Side-chain replacements in a nanobody against a HIRAN domain protein

The target is a HIRAN domain-containing protein from Flavobacteriaceae.

Target sequence: MQRDYFLRFNIAGFSYYEGAIAFKKLQIGKKLNLKPEPKNVHDKHAVEIYFKTLKLGYIPRQDSRKIALLLKYGFDKFQARIQCINPEAHPEAQIEVILYLVEKKAV

Starting nanobody, numbered sequentially along the chain: QWQLVESGGGLVQAGGSLRLSCTASGRLSEILVFGWYRQTAGNEREWVAYINGKGYTLYADSVKGRFTISRDNAKNTVYLQMNSLKPEDTAVYYCAAHYPDESLKSVHDVSESWGQGTPVTVSS

Computed backbone of the complex, before any changes:
Amino acid sequence: MQRDYFLRFNIAGFSYYEGAIAFKKLQIGKKLNLKPEPKNVHDKHAVEIYFKTLKLGYIPRQDSRKIALLLKYGFDKFQARIQCINPEAHPEAQIEVILYLVEKKAV
Amino acid sequence: QWQLVESGGGLVQAGGSLRLSCTASGRLSEILVFGWYRQTAGNEREWVAYINGKGYTLYADSVKGRFTISRDNAKNTVYLQMNSLKPEDTAVYYCAAHYPDESLKSVHDVSESWGQGTPVTVSS
């Protein structure tokens, strides 16, 4: 499958949600799911990040708007995966996500 | 907004134990995460452990199995129980509180408050 690098970022708010429960299951290359939160009263461009049913946090504000807008207008070629796991780092730097563009809808 | 005071540091022999405390002024209802960090001279501050509002804990690999973080909301206090101490654990230990930016009520932006630190020395 051909895929192109698009963006990379650390998960914002990772320590606030279910990241600690998920942590032992997180591995480099594992798929993550993006969920736009357009009814978020504080940021209509907020995008949640999930591992299976576990909420890990958000796309950082500096990257969130462009991704949320693309998803809003039907773009479906994103594939998010864990790029780095840094268990010794500050919690806001522990999980790095890579976002790929793929030729077909990501699974 | 949050004032944090660490205590419990000191000198201990390798293999010994210490319990650090971090007492917060103010209410804990909005603090989402407490963390412990440590710093040696000439190095960057490194993360040690955190505990969130649901009680979930995570530890750096270097301390896993030896250190335990806990919180007591009634006392506005977070603890770090340090067992099986090694000379490599010698550092100034800092408590930090992590909370959402009050103006956004979102976790895109995270604010931190820090204590002044409590020194721990582990002799061989």

All structures, and the effects of every sequence change, are computed predictions rather than measurements.

1. Problem: The binder's His98, in CDR3, only grazes the target's Tyr16 and His90. What does H98P do? Solution: It is predicted to be very harmful, and the binder can no longer be placed reliably. Such light contacts hardly explain this; histidine may help to shape the base of the loop.

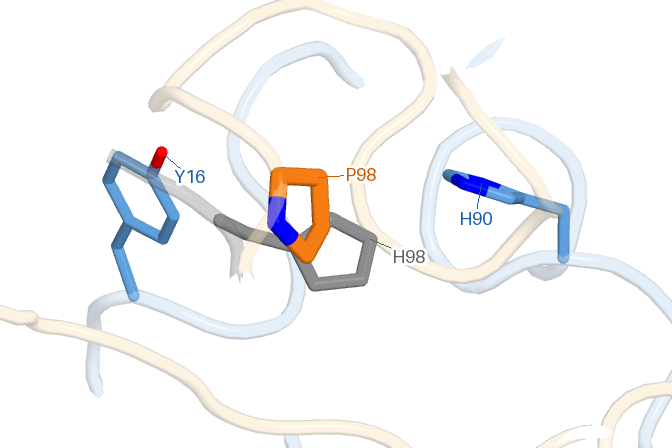
H98P laid onto the earlier pose, with the old side chain in gray, the new one in orange and target Tyr16 and His90 in blue. Each close-up shows one of several predicted models, with close polar atoms joined by dashes; the text counts only contacts that most of the models share.

2. Problem: Leu32, in CDR1, rests against the target's Tyr16. How does L32H fare? Solution: The variant is predicted to bind far worse, and its position on the target is uncertain. The tyrosine ring probably prefers a greasy neighbor to a polar imidazole.

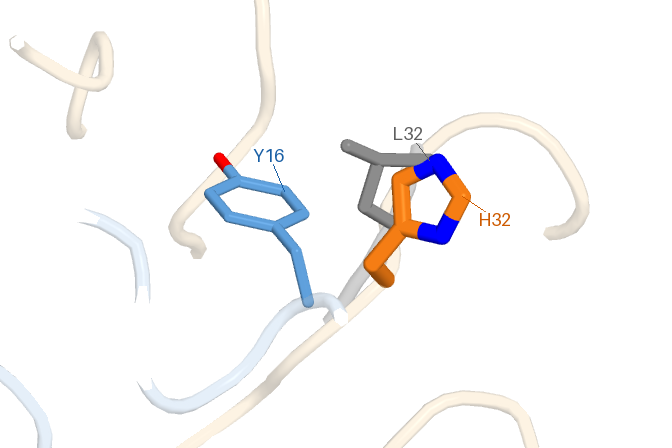
L32H beside target Tyr16.

3. Problem: Tyr50, in CDR2, lies against the target's Ser15, Ala20 and Pro91. What follows from Y50R? Solution: The modelled interaction gets much weaker, leaving no dependable contacts to read. These small, uncharged target residues likely suit a flat ring better than a flexible, charged chain.

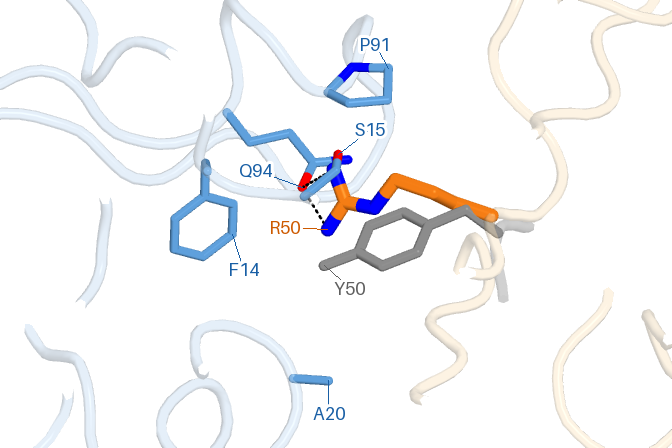
Y50R with target Ser15, Ala20 and Pro91.

4. Problem: Asn52, in CDR2, hydrogen-bonds to the target backbone at Ser15 and Tyr17. What happens with N52Y? Solution: It is predicted to diminish binding sharply, and no clear binding arrangement emerges. A long aromatic side chain presumably cannot make the short amide's close bonds.

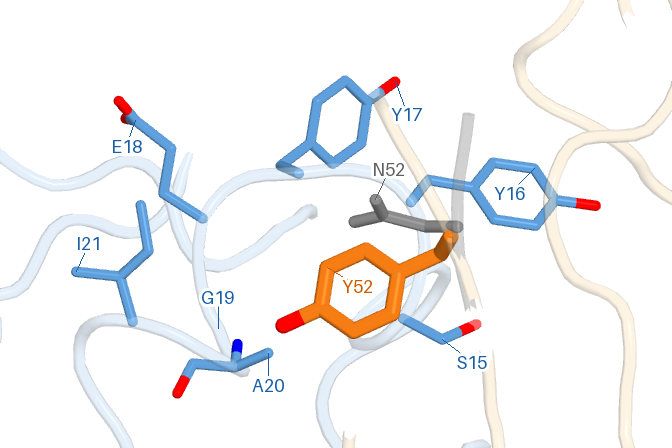
N52Y overlaid on the earlier pose, near target Ser15, Tyr16 and Tyr17.

5. Problem: Y50W puts a different aromatic ring where the binder's Tyr50 meets the target's Ser15, Ala20 and Pro91. How does it compare? Solution: It is predicted to be harmful, though less so than arginine. Its placement is unreliable, but a ring may retain some of the fit even if tryptophan is too broad.

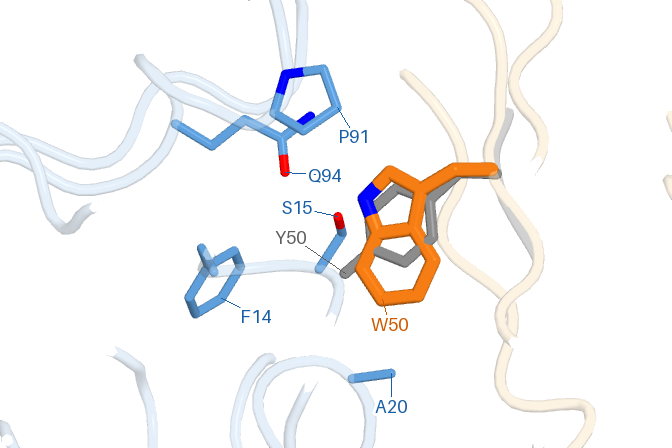
Y50W among target Ser15, Ala20 and Pro91.

6. Problem: His108, in CDR3, hydrogen-bonds to the target's Asp43 and Ile59 backbone and touches its Ala46, Tyr58 and Arg61. What does H108K bring? Solution: The modelled interaction gets weaker, with no trustworthy pose. Lysine could in principle pair with the aspartate, but probably lacks the ring's combination of shape and hydrogen bonding.

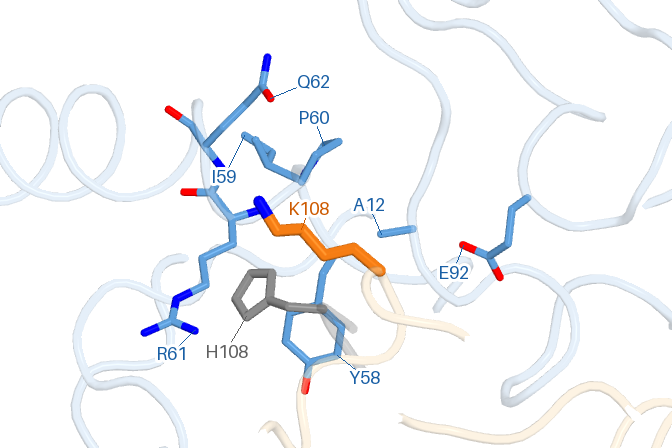
H108K with target Tyr58, Ile59 and Arg61.

7. Problem: H98T puts a small polar residue where the binder's His98 brushes the target's Tyr16 and His90. What is the effect? Solution: The variant is predicted to bind much worse, and its contacts cannot be assigned. Since threonine fares as proline did, the loss of histidine itself seems to matter.

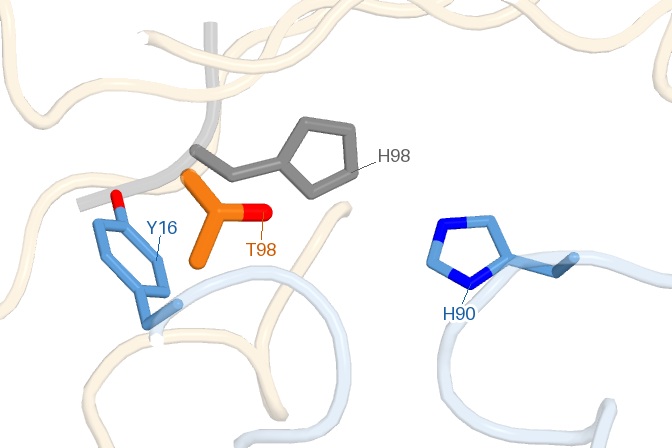
H98T near target Tyr16 and His90.

8. Problem: N52M swaps the binder's Asn52, bonded to the target backbone at Ser15 and Tyr17, for a flexible nonpolar chain. What results? Solution: The replacement is predicted to be very harmful, leaving the pose in doubt. Flexibility apparently does not make up for the amide's hydrogen bonds.

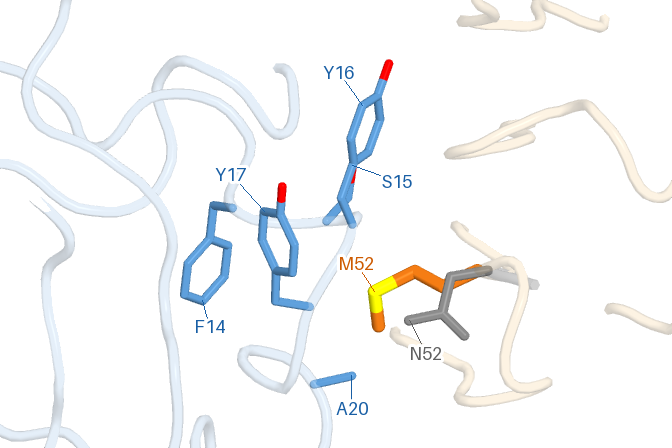
N52M superimposed on the earlier pose, with target Ser15, Tyr16 and Tyr17.

9. Problem: Leu58, in CDR2, leans on the target's Phe23. What does L58R do? Solution: It is predicted to boost binding greatly, and the variant takes over from the starting design as the current lead. Arg58 still touches the target's Phe23, reaches its Ala20 and hydrogen-bonds to its Gln94. The arginine stem probably does leucine's job while the tip adds a polar bond. Elsewhere, two packing contacts go, and binder Glu46 no longer sits near target Glu88, which may ease repulsion.

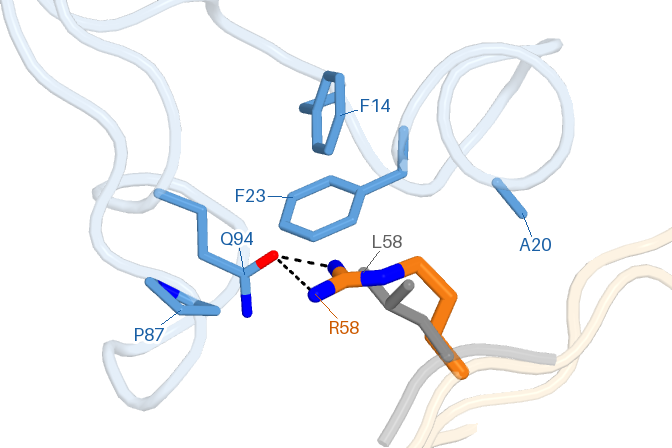
L58R with target Ala20, Phe23 and Gln94.

10. Problem: In the current lead, binder Asn52 still bonds to the target backbone at Ser15 and Tyr17. How does N52I fare? Solution: The modelled interaction becomes far weaker, and no credible pose remains. Aromatic, flexible and branched replacements have all done poorly, suggesting that this site needs the compact amide.

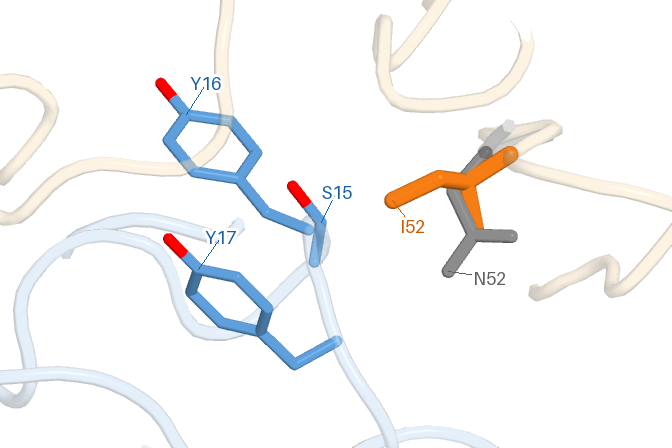
N52I laid onto the earlier pose, beside target Ser15, Tyr16 and Tyr17.

11. Problem: Binder His108 now contacts the target's Tyr58, Pro60 and Arg61 and hydrogen-bonds to its backbone at Ile59 and Arg61. What follows from H108I? Solution: It is predicted to diminish binding greatly. Ile108 finds no lasting partner and the binder shifts. New contacts form, including binder Ser103 with target Arg61, but binder Leu32 leaves target Tyr16 and binder Asp109 loses its salt bridge. Histidine likely anchors the loop.

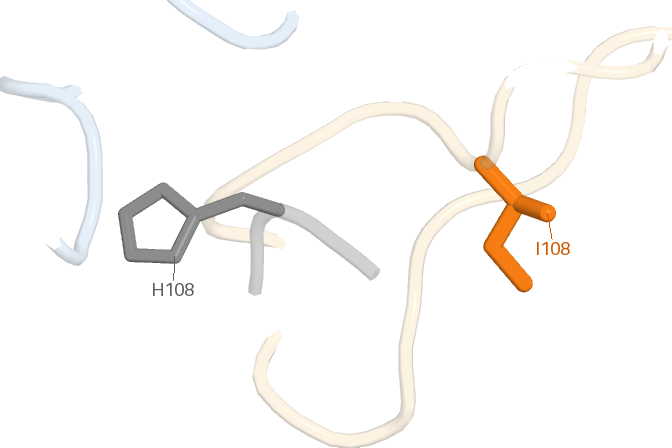
H108I with the old binder laid onto the new pose and no target residue close enough to draw.

12. Problem: In the current lead, binder His98 sits against target Tyr16. What happens when H98F changes the ring? Solution: The variant is predicted to bind far worse and cannot be positioned with confidence. Aromatic character alone seems insufficient; histidine's size or polar nitrogens may be needed.

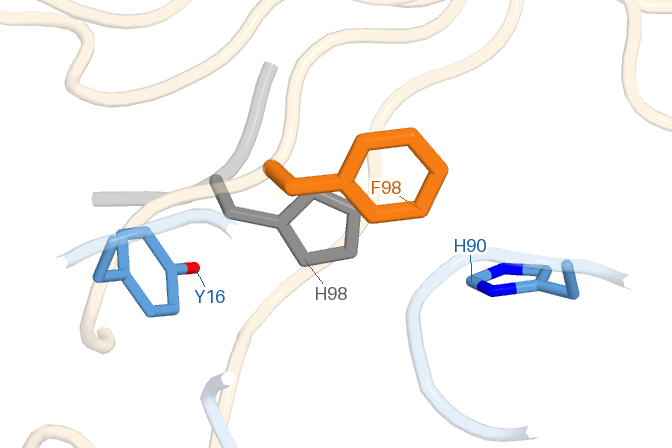
H98F beside target Tyr16 and His90.

13. Problem: Asp109, in CDR3, forms a salt bridge with target Arg61. What does the uncharged amide of D109Q do? Solution: It is predicted to be harmless but brings no gain, so Asp109 stays. Gln109 lies against the same arginine and hydrogen-bonds to it, which plausibly compensates for the lost charge pair.

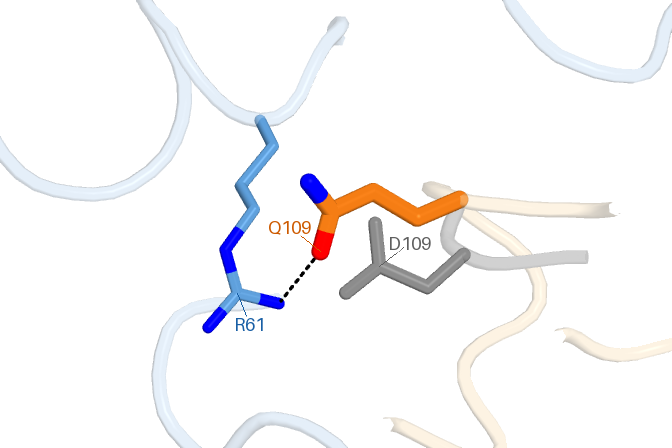
D109Q with target Arg61.

14. Problem: Tyr56, in CDR2, covers the target's Glu18, Ala20 and Ile21. What comes of shrinking it with Y56S? Solution: The modelled interaction is about unchanged, and the current lead stands. Ser56 only skims the target's Ala20 and Ile21, so the ring's contacts probably contribute little.

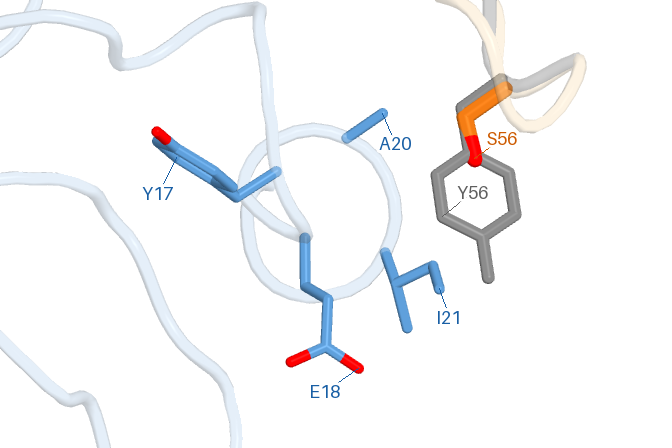
Y56S near target Glu18, Ala20 and Ile21.

15. Problem: Binder Arg58 touches the target's Ala20 and Phe23 and bonds to its Gln94. How does R58Y compare? Solution: It is predicted to be very harmful, with the binding arrangement unresolved. A rigid ring may not fit a space that accepts the more pliable leucine and arginine.

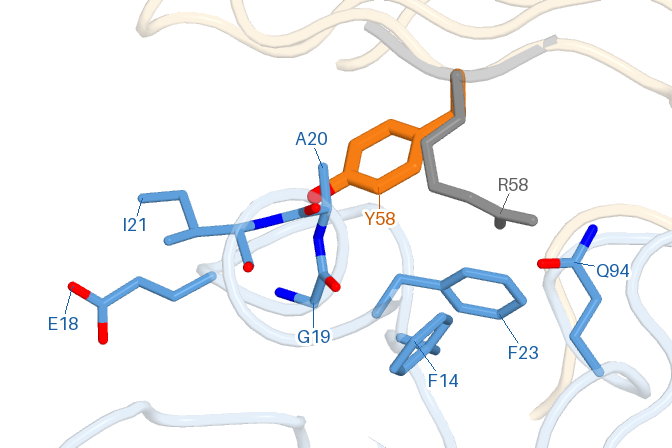
R58Y overlaid on the earlier pose, with target Ala20, Phe23 and Gln94.

16. Problem: With Arg58 in the binder, its Tyr50 contacts the target's Ser15 and Pro91. What does Y50R do in this setting? Solution: As in step 3, it is predicted to diminish binding severely and gives no dependable pose. The preference for tyrosine's ring appears to hold in both backgrounds.

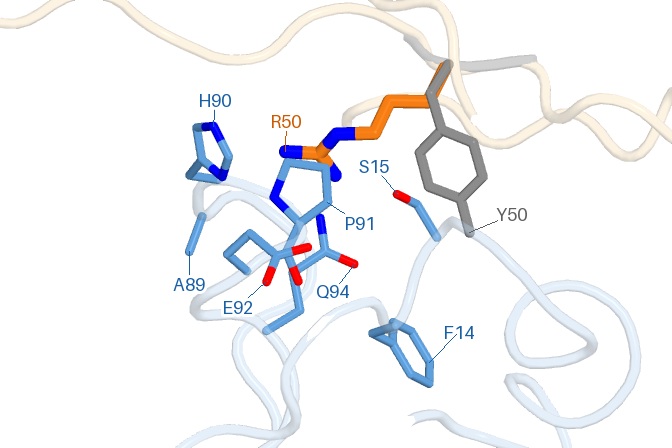
Y50R superimposed on the earlier pose, near target Ser15 and Pro91.

17. Problem: Phe34, in CDR1, has no consistent contact with the target. What is the effect of F34M? Solution: It is predicted to be helpful, and joins L58R in the current lead. Met34 makes no regular target contact either, but binder Ser106 now touches and hydrogen-bonds to target Asp43. The benefit is presumably indirect, perhaps through repacking beneath the loops.

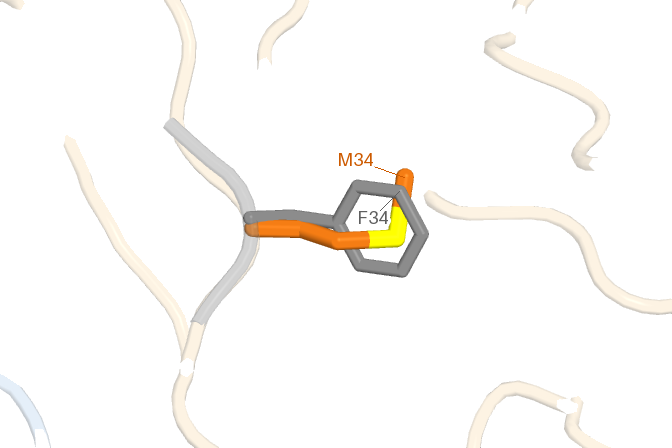
F34M, with no target residue near enough to show.

18. Problem: Lys54, in CDR2, also lacks a regular target partner. What happens with K54R, which keeps the charge? Solution: The modelled interaction gets much weaker. Arg54 just reaches the target's Tyr16, Tyr17 and Glu18. Despite some new packing elsewhere, target Tyr16 loses its packing with binder Leu32 and Asn52 and its hydrogen bond with binder His98, while binder Glu46 again nears target Glu88. The bulkier tip may unsettle the fit around that tyrosine.

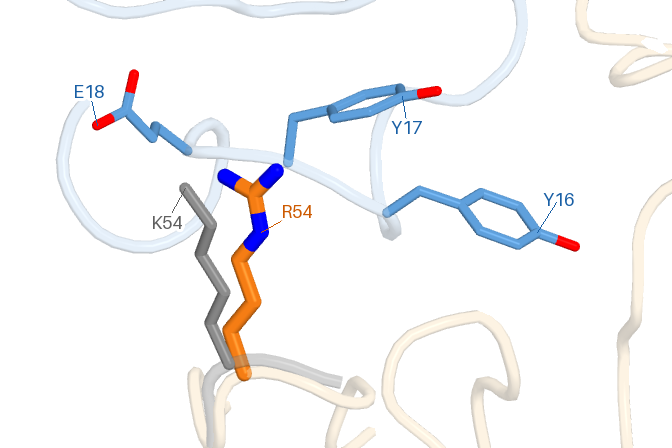
K54R with target Tyr16, Tyr17 and Glu18.

19. Problem: Val110, in CDR3, rests against target Tyr16. What does trimming it with V110A do? Solution: The variant is predicted to bind about as well and is not carried forward. Ala110 still reaches the tyrosine, so a methyl group seems enough. Binder Lys105 and Glu112 gain hydrogen bonds to target His42 and His90, respectively, while binder Ser106 parts from target Asp43, suggesting that this contact is replaceable.

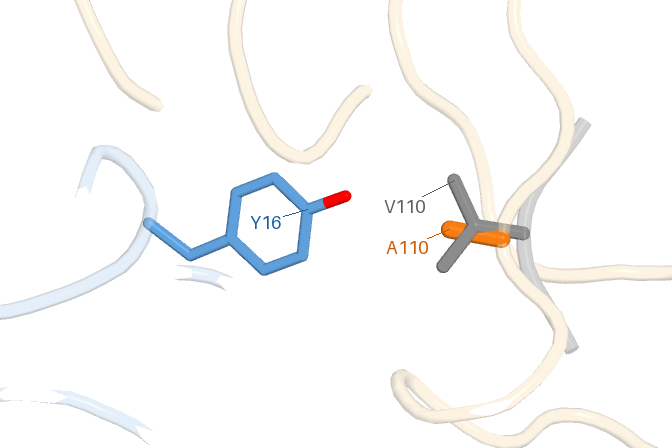
V110A beside target Tyr16.

The best design carries L58R+F34M and is predicted to bind far better than the starting nanobody, with a confidently modelled interface.

Final sequence: QWQLVESGGGLVQAGGSLRLSCTASGRLSEILVMGWYRQTAGNEREWVAYINGKGYTRYADSVKGRFTISRDNAKNTVYLQMNSLKPEDTAVYYCAAHYPDESLKSVHDVSESWGQGTPVTVSS

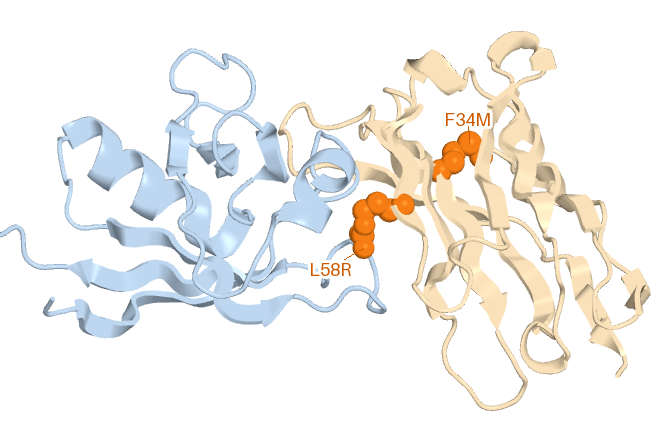
The whole final complex, with the target in pale blue, the binder in pale orange and the L58R+F34M side chains as orange spheres.

What does this target want from a binder? The predictions favor a close fit around its Ser15, Tyr16 and Tyr17, supplied by the binder's nonpolar Leu32, aromatic Tyr50, short hydrogen-bonding Asn52 and His98, whose polar ring both touches and bonds to target Tyr16 in the final model. They also favor binder His108 against the target backbone at Ile59, and a long, polar-tipped Arg58 spanning the target's Ala20, Phe23 and Gln94. Away from the contacts, methionine is preferred to phenylalanine at binder position 34.

Binder positions 56, 109 and 110 look more forgiving, individually accepting serine, glutamine and alanine. The predictions argue against bulky or nonpolar side chains at binder position 52, replacing the histidines at 98 and 108, and introducing histidine at 32, arginine or tryptophan at 50, tyrosine at 58 or even the conservative arginine at 54.